Biochemist: The target is a polyketide cyclase from Pseudomonadota.

Target sequence: MKFKTILATTLLASLLAACSTTSKSQLEEANRKVAIGFYQDVFINKNIDAVSKYIGETYIQHNPSLPDGRDILIESLAQRFQQEPERSNQILRTAVEGDLVWLHALAKKNPQDRGRVLVDIYRIKDGKIVEHWDVIQAIPEKSANNNTMY

Starting binder: GETLEEKVDKFIALMKAHFGPKGKKRATIPELFAFVTDAPEFTPSEKKFFQRLIVRALGPDGDDDDYDDEFDLDDLADLFREIVESDDLAELQ

This is the structural model for those sequences.
Amino acid sequence: MKFKTILATTLLASLLAACSTTSKSQLEEANRKVAIGFYQDVFINKNIDAVSKYIGETYIQHNPSLPDGRDILIESLAQRFQQEPERSNQILRTAVEGDLVWLHALAKKNPQDRGRVLVDIYRIKDGKIVEHWDVIQAIPEKSANNNTMY
Amino acid sequence: GETLEEKVDKFIALMKAHFGPKGKKRATIPELFAFVTDAPEFTPSEKKFFQRLIVRALGPDGDDDDYDDEFDLDDLADLFREIVESDDLAELQ
């Protein structure tokens, strides 16, 4: 009883400690899934009700056309999707480093639009997006090469 | 209380008082939001209402480079009044 009880208690404590840790790789993959999930539900499927699932109560905006805040983000997206129902976004590539996720994407206002190439950058905190940057480049009519910009 | 039309008229007057003395007849989207954010006259609730009014009037696009687009202040006033007459902002209250 005494020896077997001590051994089982020690093993259980070790397993509980192991289960309480999360590796950097596991956290990065979870962060990637949050950003991808946000993009798929909101920008691709136009489900505005999903914004609060992904965006935290604190949301710091670095795009100069929009103020900070989740509520105004919801309003701006709802307005945009209503005005441009054929608007599309496509995730091209993703990268993650720590709490930052990069989404390389193509955005078009309608199927006839040449579009813009974007890099959306999200900071994830406690499973929520709390900060956003982007870089935007319009696709020109002519290119010096025969490749897409994406 | 204050009607949506009275709120919009107050906002238009303050907007014109802010930009007009600077010789500006036009404003950009970032300038309008900065005016709302920095104005000591606005309560937090009023700031939220005016931000939503700007969004509905001008449709800022996070996927486009629209931050340098300029809008005539009188045209903005007309747009803001038109939105309130359509009852689009009732849920902001």
């Amino acid at each position: 009883m005494k020896f077997k009880t001590i051994l089982a208690t020690t093993l259980l404590a070790s397993l509980l400690a192991a289960c309480s840790t999360t590796s950097k790789s596991q956290l990065e993959e979870a962060n990637r899934k949050v950003a991808i999930g946000f993009y798929q539900d909101v920008f691709i499927n136009k489900n505005i009700d999903a914004v609060s699932k992904y965006i935290g109560e604190t949301y710091i905006q670095h795009n100069p056309s929009l103020p900070d805040g989740r509520d105004i983000l919801i309003e701006s997206l709802a307005q945009r999707f209503q005005q441009e129902p054929e608007r599309s976004n496509q995730i091209l590539r993703t990268a993650v480093e720590g709490d930052l996720v990069w989404l390389h994407a193509l955005a078009k206002k309608n199927p006839q639009d040449r579009g813009r190439v974007l890099v959306d950058i999200y900071r994830i905190k406690d499973g929520k997006i709390v900060e956003h940057w982007d870089v935007i480049q319009a696709i020109p009519e002519k290119s010096a090469n025969n490749n897409t910009m994406y | 209380g204050e009607t949506l039309e009275e709120k919009v008229d107050k906002f238009i007057a303050l907007m014109k008082a802010h930009f007009g003395p600077k010789g500006k007849k036009r404003a950009t989207i970032p300038e309008l939001f900065a005016f709302v954010t920095d104005a000591p006259e606005f309560t937090p609730s009023e700031k939220k209402f005016f931000q939503r009014l700007i969004v509905r009037a001008l449709g800022p696009d996070g996927d486009d480079d629209d931050y340098d687009d300029e809008f005539d202040l009188d045209d903005l006033a007309d747009l803001f009044r038109e939105i309130v007459e359509s009852d689009d902002l009732a849920e902001l209250q």

Structural biologist: Every structure and binding change here is computed by a model, not measured.

Biochemist: What is the expected binding outcome of p.Val55Ile in the binder?

Structural biologist: Probably unchanged binding, so the starting design remains the template. In helix 3, valine and isoleucine both rest against the target's Ile72, Glu75 and Ser76. The extra carbon finds no new partner.

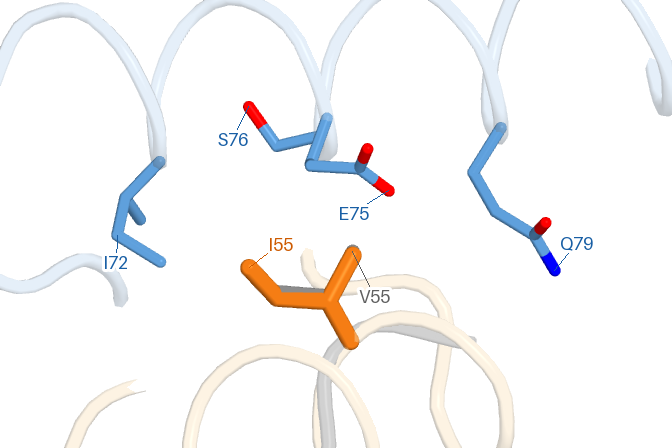
p.Val55Ile beside target Ile72, Glu75 and Ser76, with the old side chain gray, the new one orange and target residues blue. In every panel, a dashed line is a polar contact in that particular model; a bond that most other predictions lack is treated as absent in the text.

Biochemist: Does p.Phe33Gly+p.Arg52Asn+p.Arg56Gln+p.Asp61Asn lose or gain affinity?

Structural biologist: It loses a great deal of predicted affinity, and cannot be placed reliably. In the template, binder Phe33 covers target Ser65 and Pro67, both arginines pair with target Glu75, and binder Asp61 pairs with target Arg80 and Arg87. Removing the ring and those charges together plausibly undermines the interface.

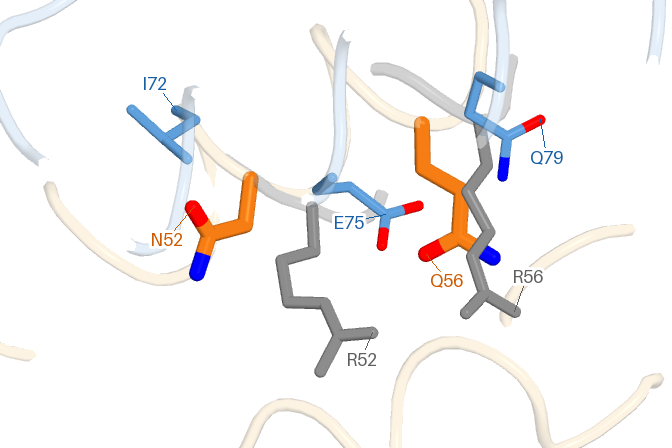
p.Arg52Asn and p.Arg56Gln near target Ile72, Glu75 and Gln79.

Biochemist: Hypothetically, would p.Pro30Leu make binding worse or better?

Structural biologist: Worse, the model says. The helix 2 proline only grazes target Pro64, whereas leucine presses against it. Despite that, and a new hydrogen bond from binder Asp65 to target Ser65, other contacts go, including binder Ile29 against Ser65 and binder Asp63's hydrogen bond to target Asn89.

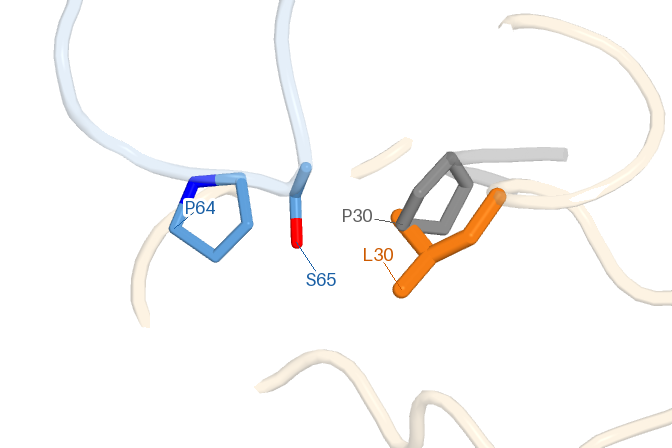
p.Pro30Leu beside target Pro64 and Ser65.

Biochemist: Is p.Ile29Tyr+p.Pro30Ser+p.Arg56Lys+p.Asp63Gln a stronger or weaker binder than the template?

Structural biologist: Far weaker in the prediction, with no trustworthy bound arrangement. The swaps disturb helix 2 beside target Pro64 and Ser65, alter a partner of target Glu75, and neutralise the aspartate that pairs with target Arg87. No single swap can be blamed.

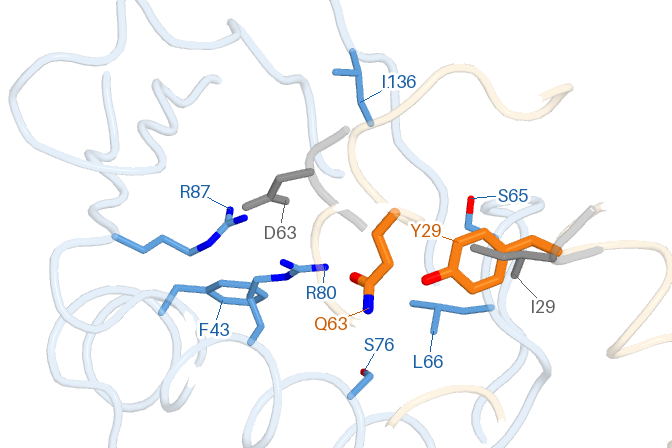
p.Ile29Tyr and p.Asp63Gln laid onto the template's pose, near target Ser65, Arg80 and Arg87.

Biochemist: Comment on whether p.Pro30Ile favours or disfavours binding.

Structural biologist: It is predicted to disfavour binding strongly. Like leucine, isoleucine leans on target Pro64, while binder Ile29 and Pro60 leave target Ser65. Proline's rigid ring may position the start of helix 2 in a way that matters more than added contact.

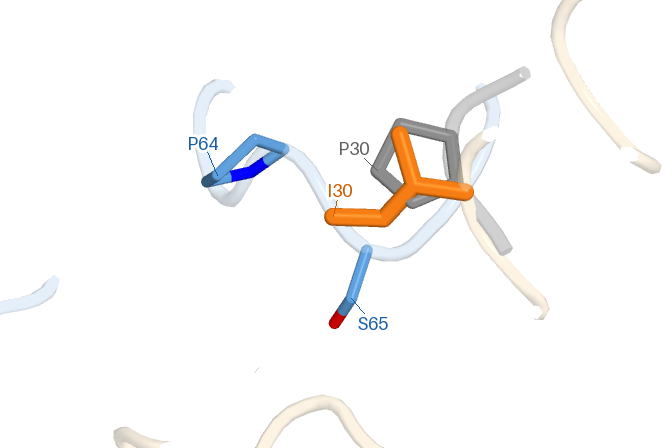
p.Pro30Ile beside target Pro64 and Ser65.

Biochemist: Characterise the binding outcome of p.Pro30Trp+p.Asp61Met.

Structural biologist: Impaired binding is expected. Tryptophan, for all its size, only brushes target Pro64. In the binder's loop, methionine lies against target Ser65 and cannot keep the aspartate's salt bridges to target Arg80 and Arg87. Either swap could be responsible.

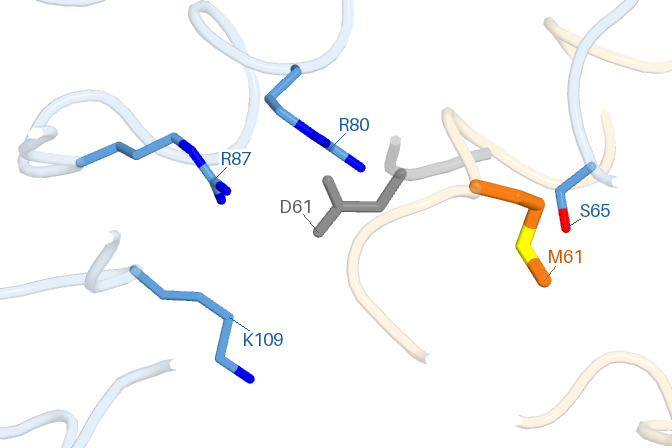
p.Asp61Met with target Ser65, Arg80 and Arg87.

Biochemist: What should we expect from p.Phe33Tyr+p.Asp64Ser?

Structural biologist: Probably diminished binding. Tyrosine keeps phenylalanine's contacts with target Ser65 and Pro67. Serine gives up the loop aspartate's salt bridge to target Lys109 and hardly reaches target Arg116. That lost charge is the likelier cause, though it isn't isolated.

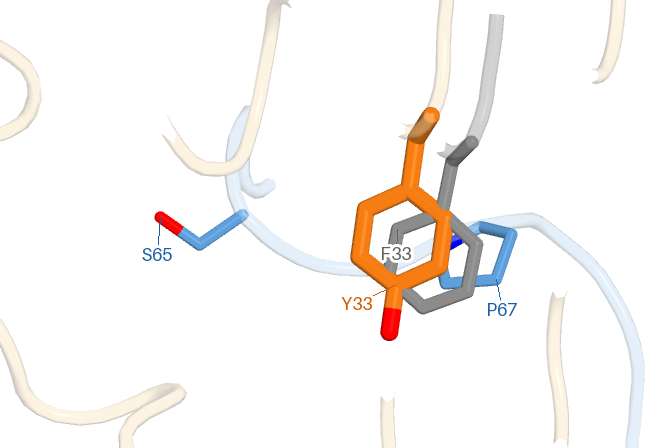
p.Phe33Tyr against target Ser65 and Pro67.

Biochemist: Does p.Asp63Ser+p.Tyr67His lose or gain affinity?

Structural biologist: Neither, by the model, so the template stands. Serine surrenders the aspartate's salt bridge to target Arg87 and its contacts with target Asn89, Ala107 and Leu118. Histidine stays against target Pro64 and adds a hydrogen bond to target Ser65. That may compensate, or binder Asp63 may matter less than its contacts suggest.

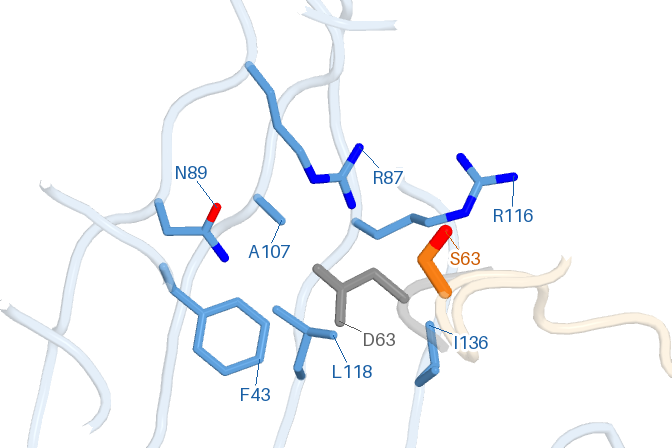
p.Asp63Ser near target Arg87, Asn89, Ala107 and Leu118.

Biochemist: Would p.Asp64Glu make binding worse or better?

Structural biologist: Better, as modelled, and it becomes the template. Aspartate forms a salt bridge with target Lys109 and merely rests against target Arg116. Glutamate lies along both and pairs with both. The added methylene probably lets the same charge reach further into this basic patch.

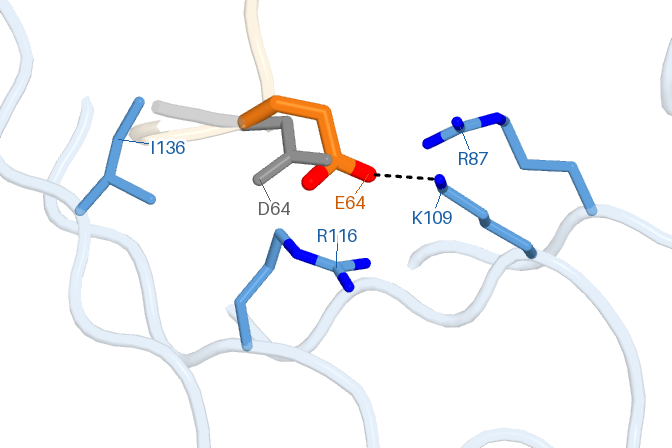
p.Asp64Glu with target Lys109 and Arg116.

Biochemist: Is p.Lys48Arg+p.Tyr67Pro stronger or weaker than that template?

Structural biologist: Stronger in the prediction, and both swaps carry forward. In helix 3, arginine keeps lysine's salt bridge to target Asp71, while its broader tip hydrogen-bonds to the backbone of target Asp68. It also touches target Ile72. Proline retains tyrosine's contact with target Pro64. The pose shifts too, bringing binder Pro60 against target Arg80 and Gln83, so neither swap gets sole credit.

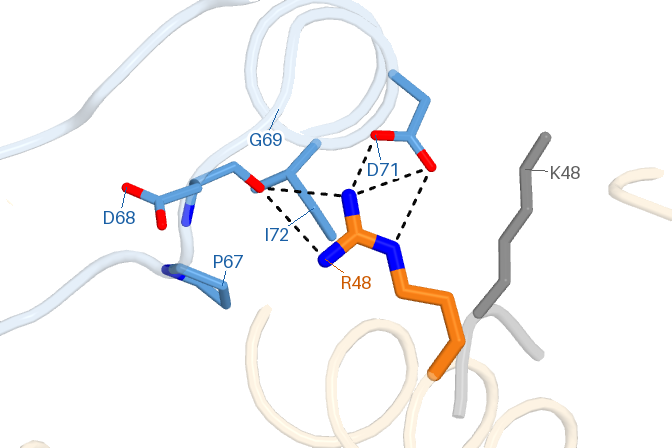
p.Lys48Arg with target Asp68, Asp71 and Ile72.

Biochemist: Does p.Asp63Pro favour or disfavour binding?

Structural biologist: It favours binding, by calculation, and joins the template. In the shifted pose, the aspartate pairs with target Arg80. Proline forfeits that but keeps the backbone hydrogen bond to target Asn63 and the contact with target Leu66, while binder Asp65 gains a salt bridge to target Lys109. Proline may steady a useful loop shape.

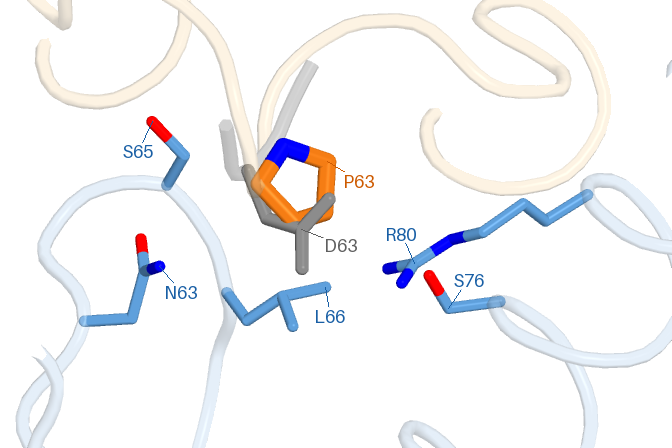
p.Asp63Pro near target Asn63, Leu66 and Arg80.

Biochemist: Characterise the outcome of p.Arg52Lys+p.Val55Ile+p.Pro60Gly+p.Leu79Lys.

Structural biologist: Improved predicted binding, making this the template. Lys52 moves the salt bridge from target Glu75 to Asp71 and lies against both. Ile55 keeps valine's partners, as it did when tried alone. Gly60 largely gives up proline's contacts with target Arg80, Gln83 and Glu84, and Lys79, in helix 4, has no lasting contact with the target. The contacts don't settle which swap helps.

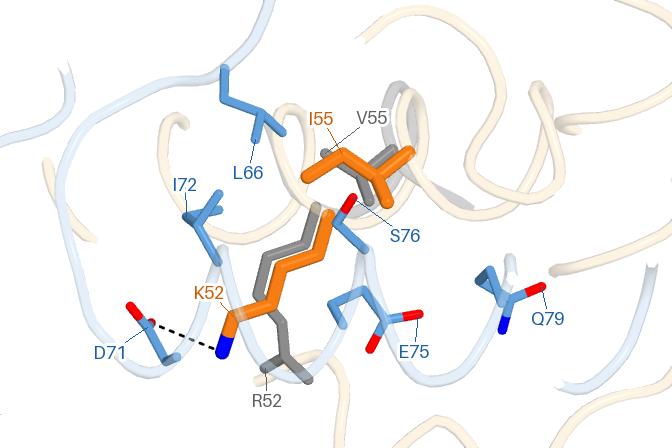
p.Arg52Lys and p.Val55Ile with target Asp71, Ile72, Glu75 and Ser76.

Biochemist: What is the expected outcome of p.Ala13Lys+p.Gly62Val+p.Asp78Ala+p.Val84Ala?

Structural biologist: Probably diminished binding. Binder positions 13, 78 and 84, in helices 1 and 4, make no persistent contact with the target, and valine, like glycine, only skims target Ser65. Binder Asp61 even gains a salt bridge to target Arg87, so contacts don't explain the decline. The loop may need glycine's flexibility, or the fold may suffer.

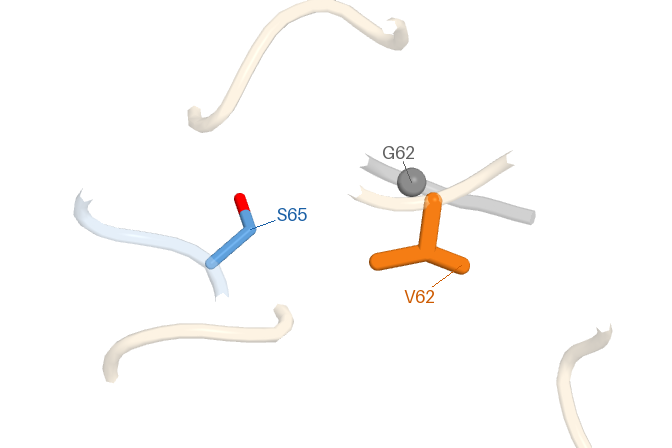
p.Gly62Val beside target Ser65.

Biochemist: Does p.Leu4Pro+p.Lys22Gln+p.Gly59Leu+p.Gly62Val lose or gain affinity?

Structural biologist: It loses heavily in computed affinity. Leucine now meets target Gln83 and valine meets target Ser65, where the glycines scarcely touched, but binder Lys52 no longer rests against target Asp71. The other swaps are in helix 1, off the interface. Proline could disrupt that helix, and replacing the glycines could strain the loop.

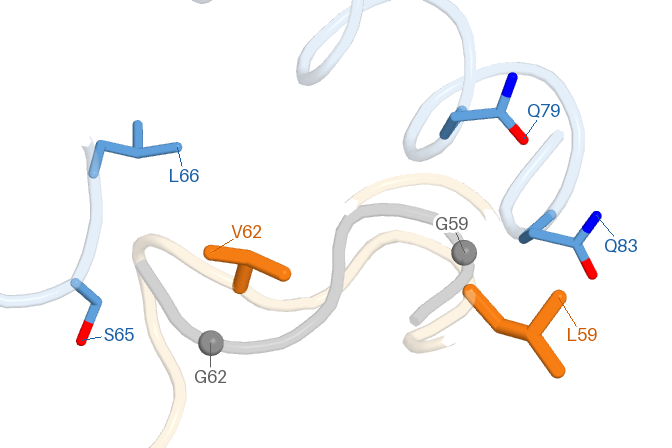
p.Gly59Leu and p.Gly62Val with target Ser65, Gln79 and Gln83.

Biochemist: Would p.Glu64Thr make binding worse or better?

Structural biologist: Worse, the model predicts. In this template, glutamate pairs with target Arg80 and Arg87 and lies against target Arg116 and Leu118. Short, neutral threonine loses all of that and only grazes target Ser65, while binder Asp65 switches from target Lys109 to Arg116. Along with the serine and aspartate results, this suggests position 64 needs both charge and reach.

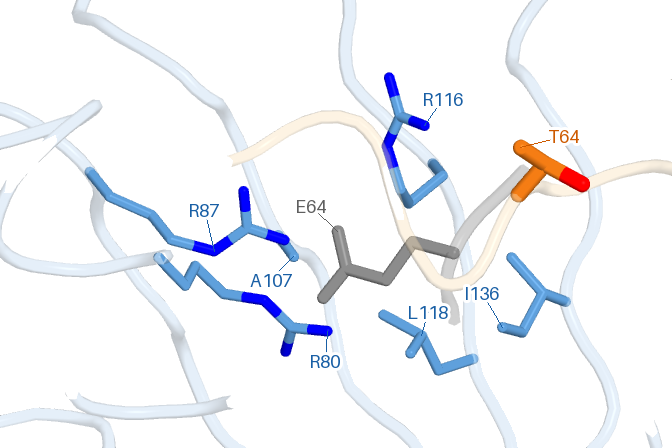
p.Glu64Thr near target Arg80, Arg87, Arg116 and Leu118.

Biochemist: Which design is best overall?

Structural biologist: The template carrying p.Lys48Arg+p.Arg52Lys+p.Val55Ile+p.Pro60Gly+p.Asp63Pro+p.Asp64Glu+p.Tyr67Pro+p.Leu79Lys. It is predicted to bind far better than the start, with a confidently modelled interface.

Final binder: GETLEEKVDKFIALMKAHFGPKGKKRATIPELFAFVTDAPEFTPSEKRFFQKLIIRALGGDGPEDDPDDEFDLDDLADKFREIVESDDLAELQ

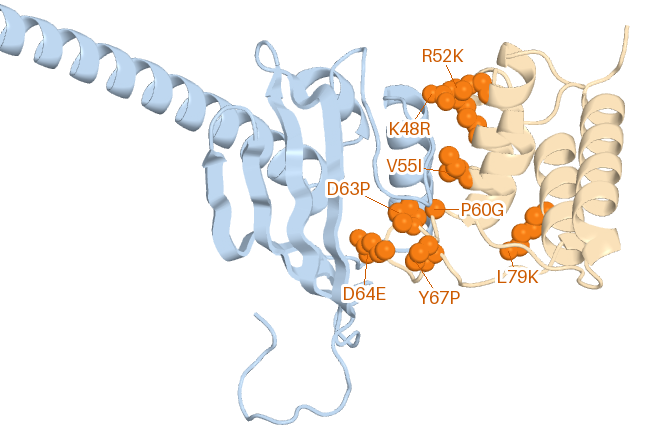
The final complex, with the target pale blue, the binder pale orange and side chains that differ from the start as orange spheres.

Biochemist: What does this target want from a binder?

Structural biologist: The predictions favour matching its oppositely charged patches. Basic side chains at binder positions 48, 52 and 56 face target Asp71 and Glu75, with valine or isoleucine at 55 against target Ile72. In the binder's loop, a long acidic side chain at 64 reaches the target's arginines, Asp65 meets target Lys109, and proline suits position 63. Binder Ile29, Pro30, Phe33, Gln51 and Pro67 cover the target's loop from Pro64 to Pro67.

The predictions argue against replacing binder Pro30 with larger hydrophobic residues or putting a short, neutral side chain at 64. Less certainly, since those swaps come in groups, they discourage stripping several interface charges at once or adding bulk at binder Gly59 and Gly62.